The surface that this binder covers is a stretch of β-sheet, largely hydrophobic in the middle and bordered by helices and loops that carry charged side chains. It belongs to a stress-response A/B barrel domain-containing protein from the fungal family Lasiosphaeriaceae. All structures and binding outcomes described here come from computation, and none from measurement.

The target sequence is: MRKIQQRAAKRAAASVATGVMFYLMISNPRSLRTLPVTHAVMIQFNENATAWAIEDACNWMFSLQDSCRHPYSGRPYVSSIACGKDSSPERPEDGPTYVVVAEFETDGEKDYFIHKDPAHLEALREIEPLIEKATVLDYSSGLI

The starting design, a 91-residue minibinder, is: SEEDRIVEEEIARLAREARAAGARADVRQFRVPKRRADGRMVPARVIVVQIEYRDPDSGEIEPGSFVLMAEPGEDEAVRAQLREVLALALQ

Predicted complex (target, then binder):
């Protein structure tokens, strides 16, 4: 974990204990929604990836909301998935960049998704050969 | 759109304030489909902030990443979060 991410996590905890977040917890606990836990990756695909293969990769990612299940309850646990291309013309760099963002309610669900969930691991095995570069952006939406 | 203008103004402000504080910031914005838990597909704005700053404890230059995601109508929350990203990076 990078030091800035560690400091952000420590500062958020201190803010909750001493600041406006502590007041909100006492006065209106339902309004103290923490930021969602995220797993985010930027992807550049290699030249072997056709446009339809990349579209299939995103569709497979979207399907993980149905197929990723908690091991005991069997309930779906992925809150949302975003997947798509940077459409901005301001960054015509080394080919198009894609982003994938998955959201979870808990760090435990995120850790299970990344390391254990068989549906996610199968999707990774099929998509990895298409990837030239992946940049993992994992940070709990670390503001406040 | 008005929402695009609001977010683009705050991104530009973040970049100016980071530069004034001697930090480097790179901000990417994605407009992508998002699938909710109920299966509905909605548009989403994803903002990736990659910022370098001097760690006040060690004096070393440290990279950091922040990811924000918003649906239509949530762009004021994105503005607030972008302001907090800068405050965290520069403390």

The binder's first strand pairs with the target's backbone at Ile81 and Cys83. Binder residues Phe30, Val32, Val46, Val48, Val67 and Met69 cover a patch that includes the target's Ala40, Met42, Val99, Val101 and Leu137. Each round tests one swap against the baseline, the best design so far.

Round 1 puts arginine in place of Ala37, in a binder loop. The change is predicted to be neutral for binding. Arginine keeps the backbone hydrogen bond to the target's Ser79, bonds to its side chain too, and forms a salt bridge with target Glu105. The cost of taking these polar groups out of water may cancel the gain, and alanine stays.

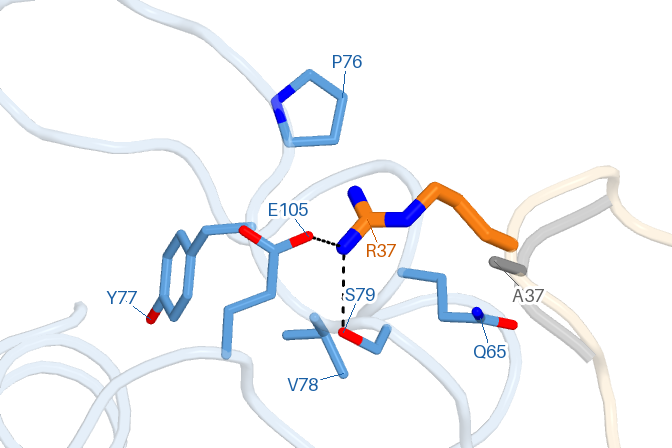
Arginine (orange) in place of Ala37 (gray), with target residues including Ser79 and Glu105 in blue. Here and below, any dashes link polar atoms that lie close in one sampled model; a bond that most other predictions lack is treated as absent in the text.

In round 2, with methionine in place of Val32 on the first strand, the design is expected to prove an equivalent binder. Methionine retains valine's contacts with target Cys83, Gly84 and Val99 and also reaches Ala82. The binder shifts, gaining a backbone bond to target Ser87 but losing a salt bridge to Arg91. These exchanges seem to balance, and the baseline stands.

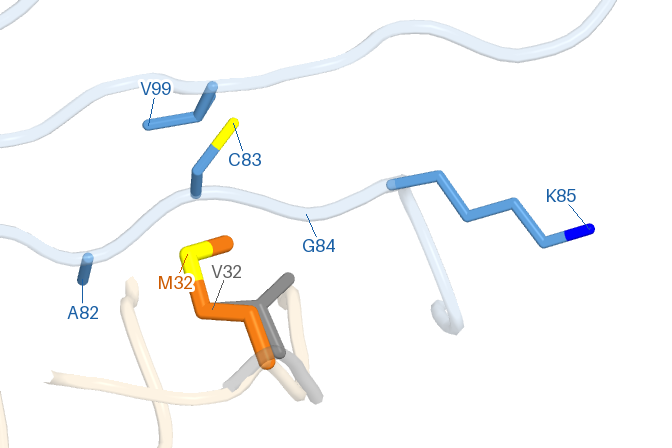
Methionine in place of Val32, beside target Ala82, Cys83, Gly84 and Val99.

Round 3 tries leucine in place of Arg35 on the same strand, and the variant is modelled to bind just like the baseline. The salt bridge to target Asp66 and hydrogen bonds to Phe62 and Gln65 disappear. Leucine still rests against the latter residues and pairs with target Ile81, suggesting that packing and backbone pairing suffice here. Arginine is retained.

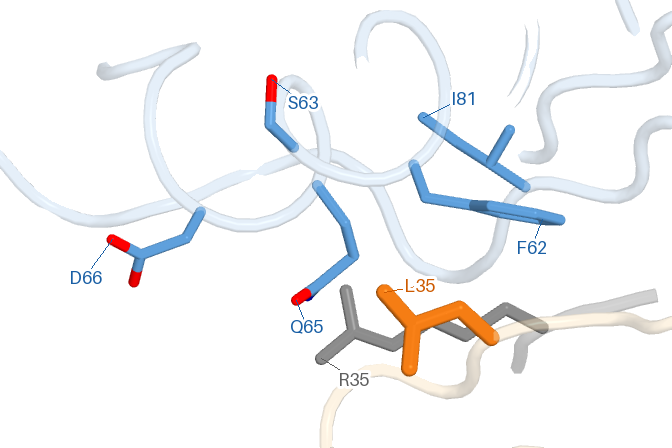
Leucine in place of Arg35, with target Phe62, Gln65, Asp66 and Ile81.

The round 4 swap, arginine in place of Pro56 in a binder loop, is computed to be neutral. Proline only grazes the target's Arg7, and arginine finds no lasting partner, so little appears to be at stake. The swap is dropped.

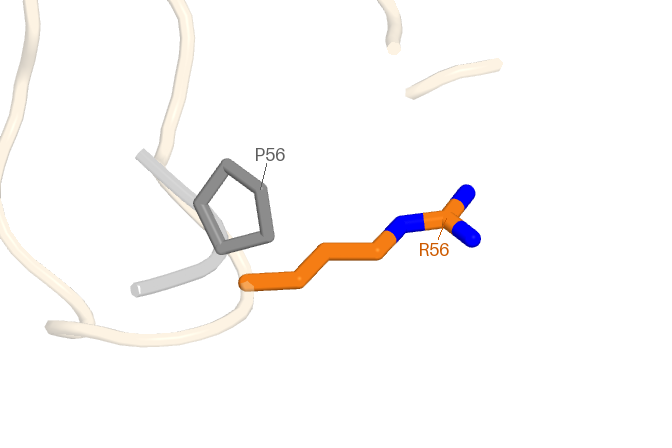
Arginine in place of Pro56, with the old binder laid onto the new pose.

With valine in place of Ala89 on the second helix, round 5 yields a binder predicted to match the baseline. A faint contact with target Ile4 is lost. Elsewhere the binder gains polar contacts with target Lys3 and Arg7, while its Val32 leaves target Val99. Alanine remains.

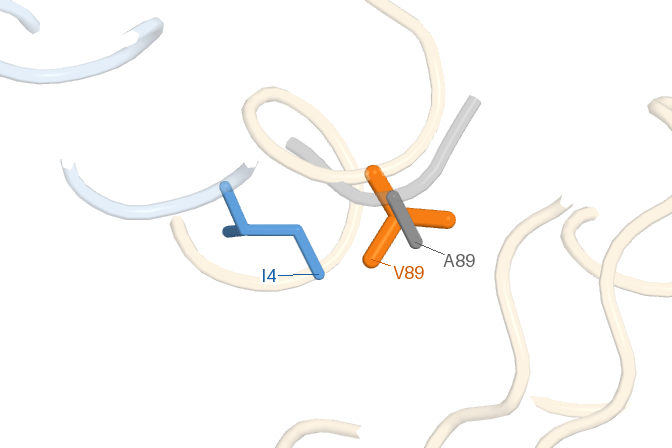
Valine in place of Ala89, near target Ile4.

Round 6 installs asparagine in place of Glu84 on that helix, and modelled binding is about as tight as before. Glutamate merely brushes the target's Leu143 and asparagine makes no stable contact, so the charge seems dispensable in this pose. The baseline is unchanged.

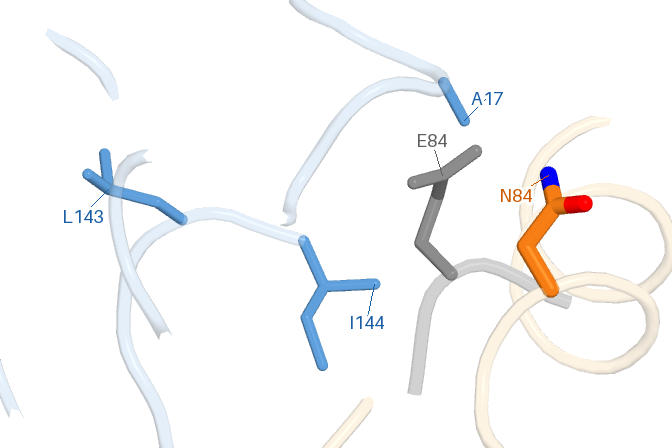
Asparagine in place of Glu84, with target Ala17, Leu143 and Ile144.

Round 7 puts isoleucine in place of Gln81, also on the second helix. The change is predicted to help binding. Direct contacts do not explain this, since glutamine scarcely reaches target Leu35 and isoleucine has no steady partner on the target. The binder does move, however. Its Glu8 now hydrogen-bonds to target Ser88, and its Arg28 settles against target Thr97, away from the like charge of Arg91, although binder Val32 loses target Val99. The benefit may come from this repositioning. Ile81 joins the baseline.

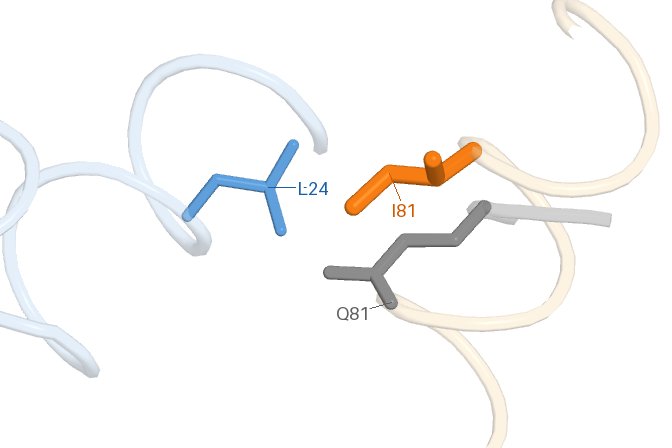
Isoleucine in place of Gln81, near target Leu24, with the old binder superimposed on the new pose.

In round 8, with isoleucine in place of Leu88 on the same helix, the expected result is an equivalent binder. Leucine lies against target Ile4, whereas its β-branched isomer only skims Ile4, Arg7 and Arg11. Binder Arg28 also slips from target Thr97 back toward Arg91 at no evident cost, a caution against crediting that residue alone for the previous gain. Leucine stays.

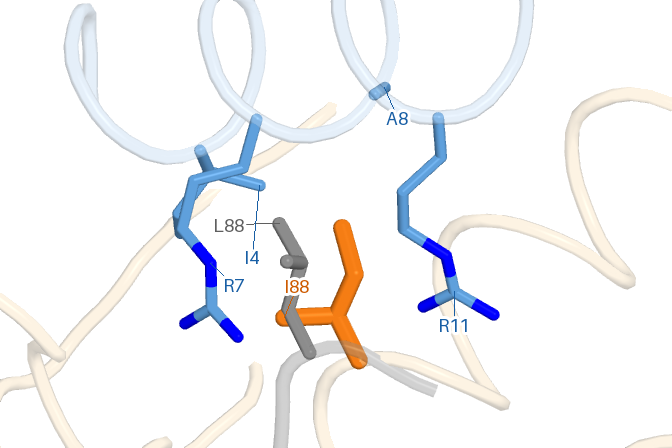
Isoleucine in place of Leu88, with target Ile4, Arg7, Ala8 and Arg11.

Round 9 tests histidine in place of Arg28 on the first strand, and the design is predicted to hold the target as the baseline does. Histidine keeps the packing against target Met42 but gives up the salt bridge to Asp86 and the contacts with Thr97. Again an arginine's polar contacts look expendable. The swap is not adopted.

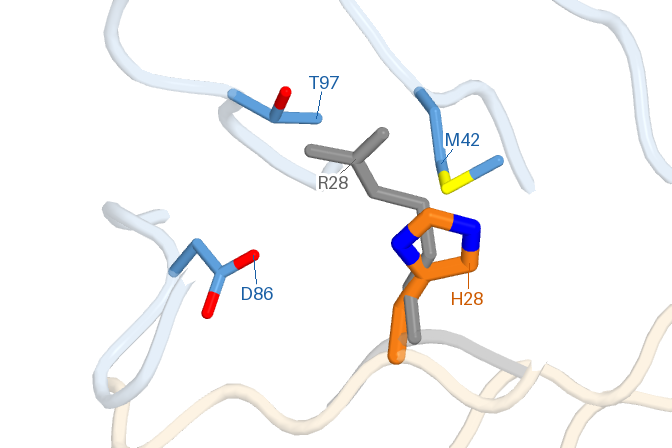
Histidine in place of Arg28, with target Met42, Asp86 and Thr97.

The round 10 swap, alanine in place of Ile51 on the second strand, is neutral for computed binding. Neither side chain engages the target steadily. The pose shifts and binder Val67 loses touch with target Val101, apparently a tolerable loss. Isoleucine is kept.

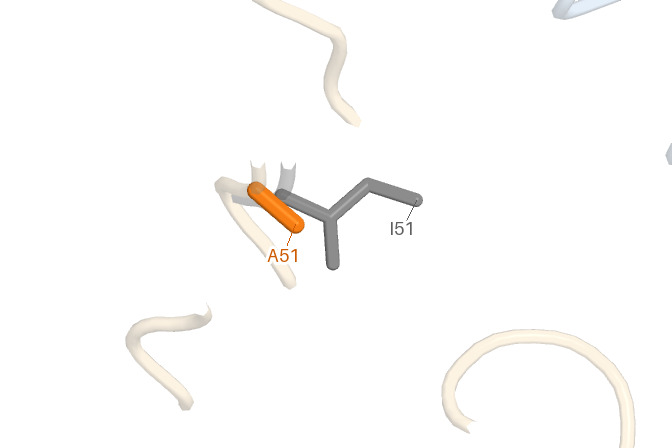
Alanine in place of Ile51, with the old binder laid onto the new pose.

With serine in place of Pro63 on the third strand, round 11 gives a binder expected to be on a par with the baseline. As the binder shifts, glancing contacts with target Ser140 and Ser141 give way to an equally light touch on Ala8. Neither residue seems to contribute much, and proline remains.

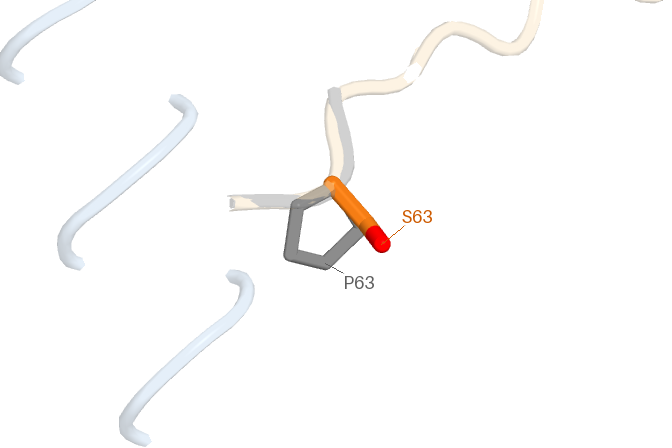
Serine in place of Pro63, with the old binder superimposed on the new pose.

Round 12 introduces tryptophan in place of Met69 on the third strand, and the variant is modelled to bind more loosely. Tryptophan keeps methionine's contacts with target Val101 and Glu103 and adds Ala82, but binder Val67 and Arg28 lose their packing against target Val101 and Thr97, respectively. Similar losses are tolerated in earlier rounds, so the likelier cause is that a bulky, rigid ring fits this part of the sheet less well than a flexible chain. Methionine stays.

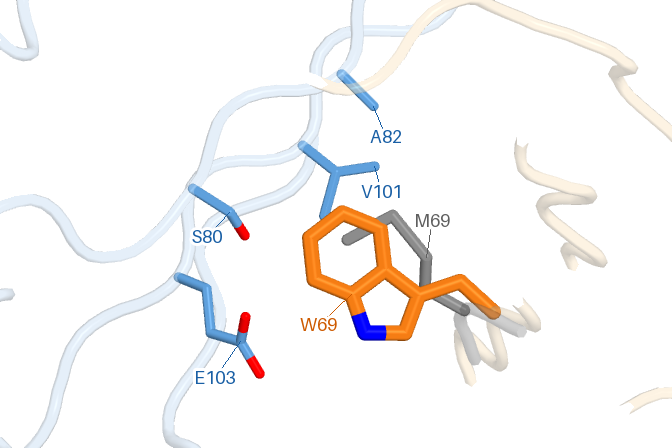
Tryptophan in place of Met69, with target Ser80, Ala82, Val101 and Glu103.

Round 13 puts serine in place of Arg31 on the first strand, a change predicted to be neutral. Arginine leans on target Ser87, while the shorter serine, in a shifted pose, hardly reaches Ser87 or Lys85. A long side chain appears optional here, and the baseline stands.

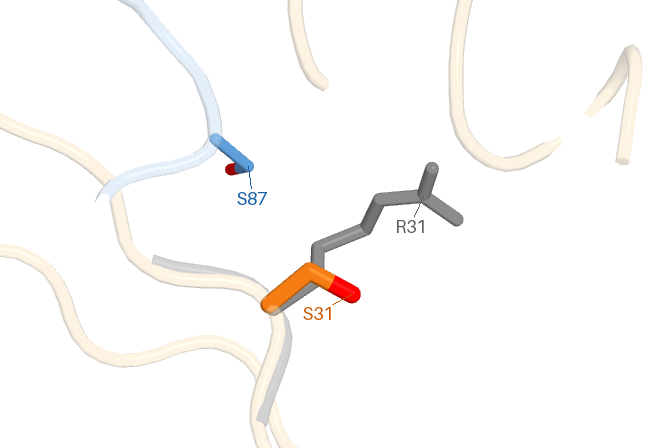
Serine in place of Arg31, near target Ser87, with the old binder laid onto the new pose.

In round 14, with glutamine in place of Pro33 on the first strand, the design is expected to prove a superior binder. Glutamine loses proline's packing against target Phe62 but keeps the backbone bond to Cys83. The pose shifts, bringing Glu8 and Glu9 of the binder's first helix against target Pro89. Glu8 moves its hydrogen bond from target Ser88 to Ser87, and binder Arg28 loses its bond to target Thr97. Proline restricts the backbone and lacks an amide hydrogen, so replacing it may let the strand, and the binder with it, sit more comfortably. Gln33 is carried forward.

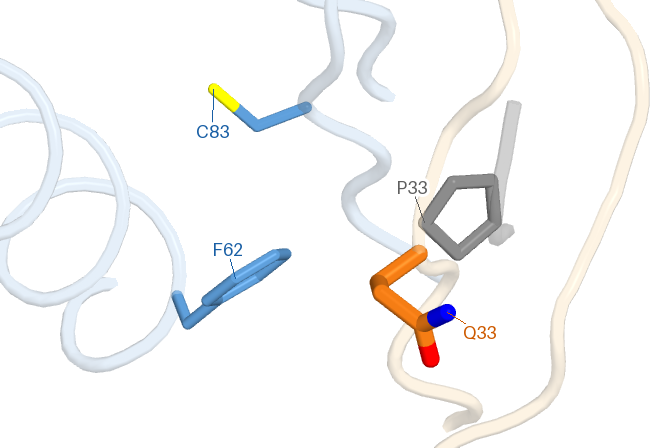
Glutamine in place of Pro33, with target Phe62 and Cys83.

Round 15 returns to arginine in place of Ala37, and the variant is computed to bind just like the new baseline. The loop again gains side-chain contacts with target Ser79 and Glu105, and a shift lets binder Arg19 pair with target Glu90. The added salt bridges bring no clear benefit, perhaps because water competes for them. Alanine stays.

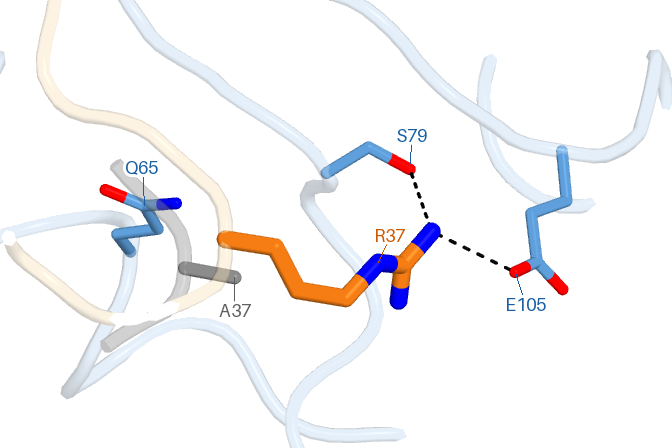
Arginine in place of Ala37, with target Gln65, Ser79 and Glu105.

Round 16 revisits isoleucine in place of Leu88, and the change is predicted to be neutral. In this baseline leucine has no persistent target contact. Isoleucine lies against target Arg11, and the shifted pose brings binder Val67 to target Tyr139. The contacts do not explain why these additions fail to help. Leucine is retained.

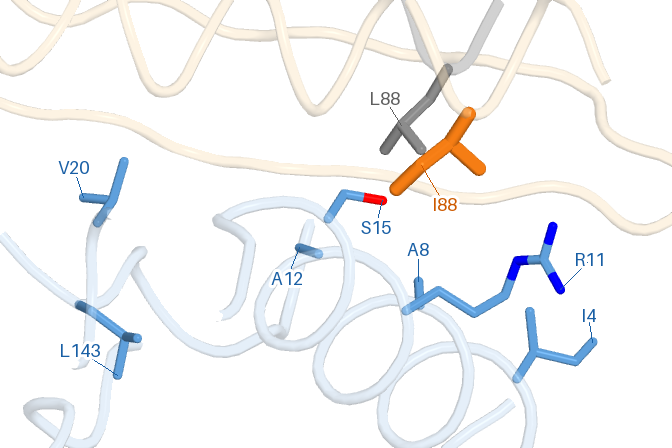
Isoleucine in place of Leu88, with target residues including Ile4, Arg11, Val20 and Leu143.

The best design overall carries isoleucine in place of Gln81 and glutamine in place of Pro33. It is predicted to bind better than the starting design, and its interface is modelled with confidence.

Its sequence is: SEEDRIVEEEIARLAREARAAGARADVRQFRVQKRRADGRMVPARVIVVQIEYRDPDSGEIEPGSFVLMAEPGEDEAVRAILREVLALALQ

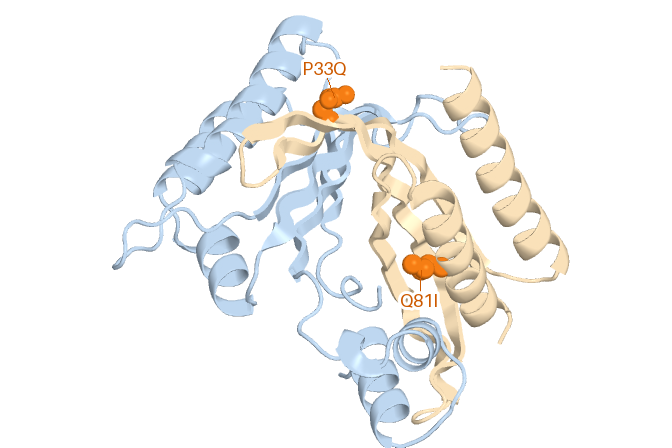
The final complex, with the target in pale blue, the binder in pale orange, and binder side chains Gln33 and Ile81 as orange spheres.

The predictions favor a binder whose first strand and adjoining loop, from Gln29 to Ala37, pair with the target's backbone between Ser79 and Ser87. Hydrophobic side chains at binder positions 30, 32, 46, 48, 67 and 69 cover the neighboring patch, with valine or methionine acceptable at 32 and methionine preferred to tryptophan at 69. Position 35 appears to need a side chain that can lie against target Phe62 and Gln65, charged or not. At the rim, the binder's first helix meets target Pro89, and its Arg16 and Lys34 pair with target Glu90 and Glu103, although no swap tests these contacts directly.

Glutamine is favored over proline at binder position 33, and isoleucine over glutamine at 81, probably for how they seat the whole binder. The predictions argue against that proline in the pairing strand, against a bulky ring at 69, and against relying on extra peripheral salt bridges to tighten binding.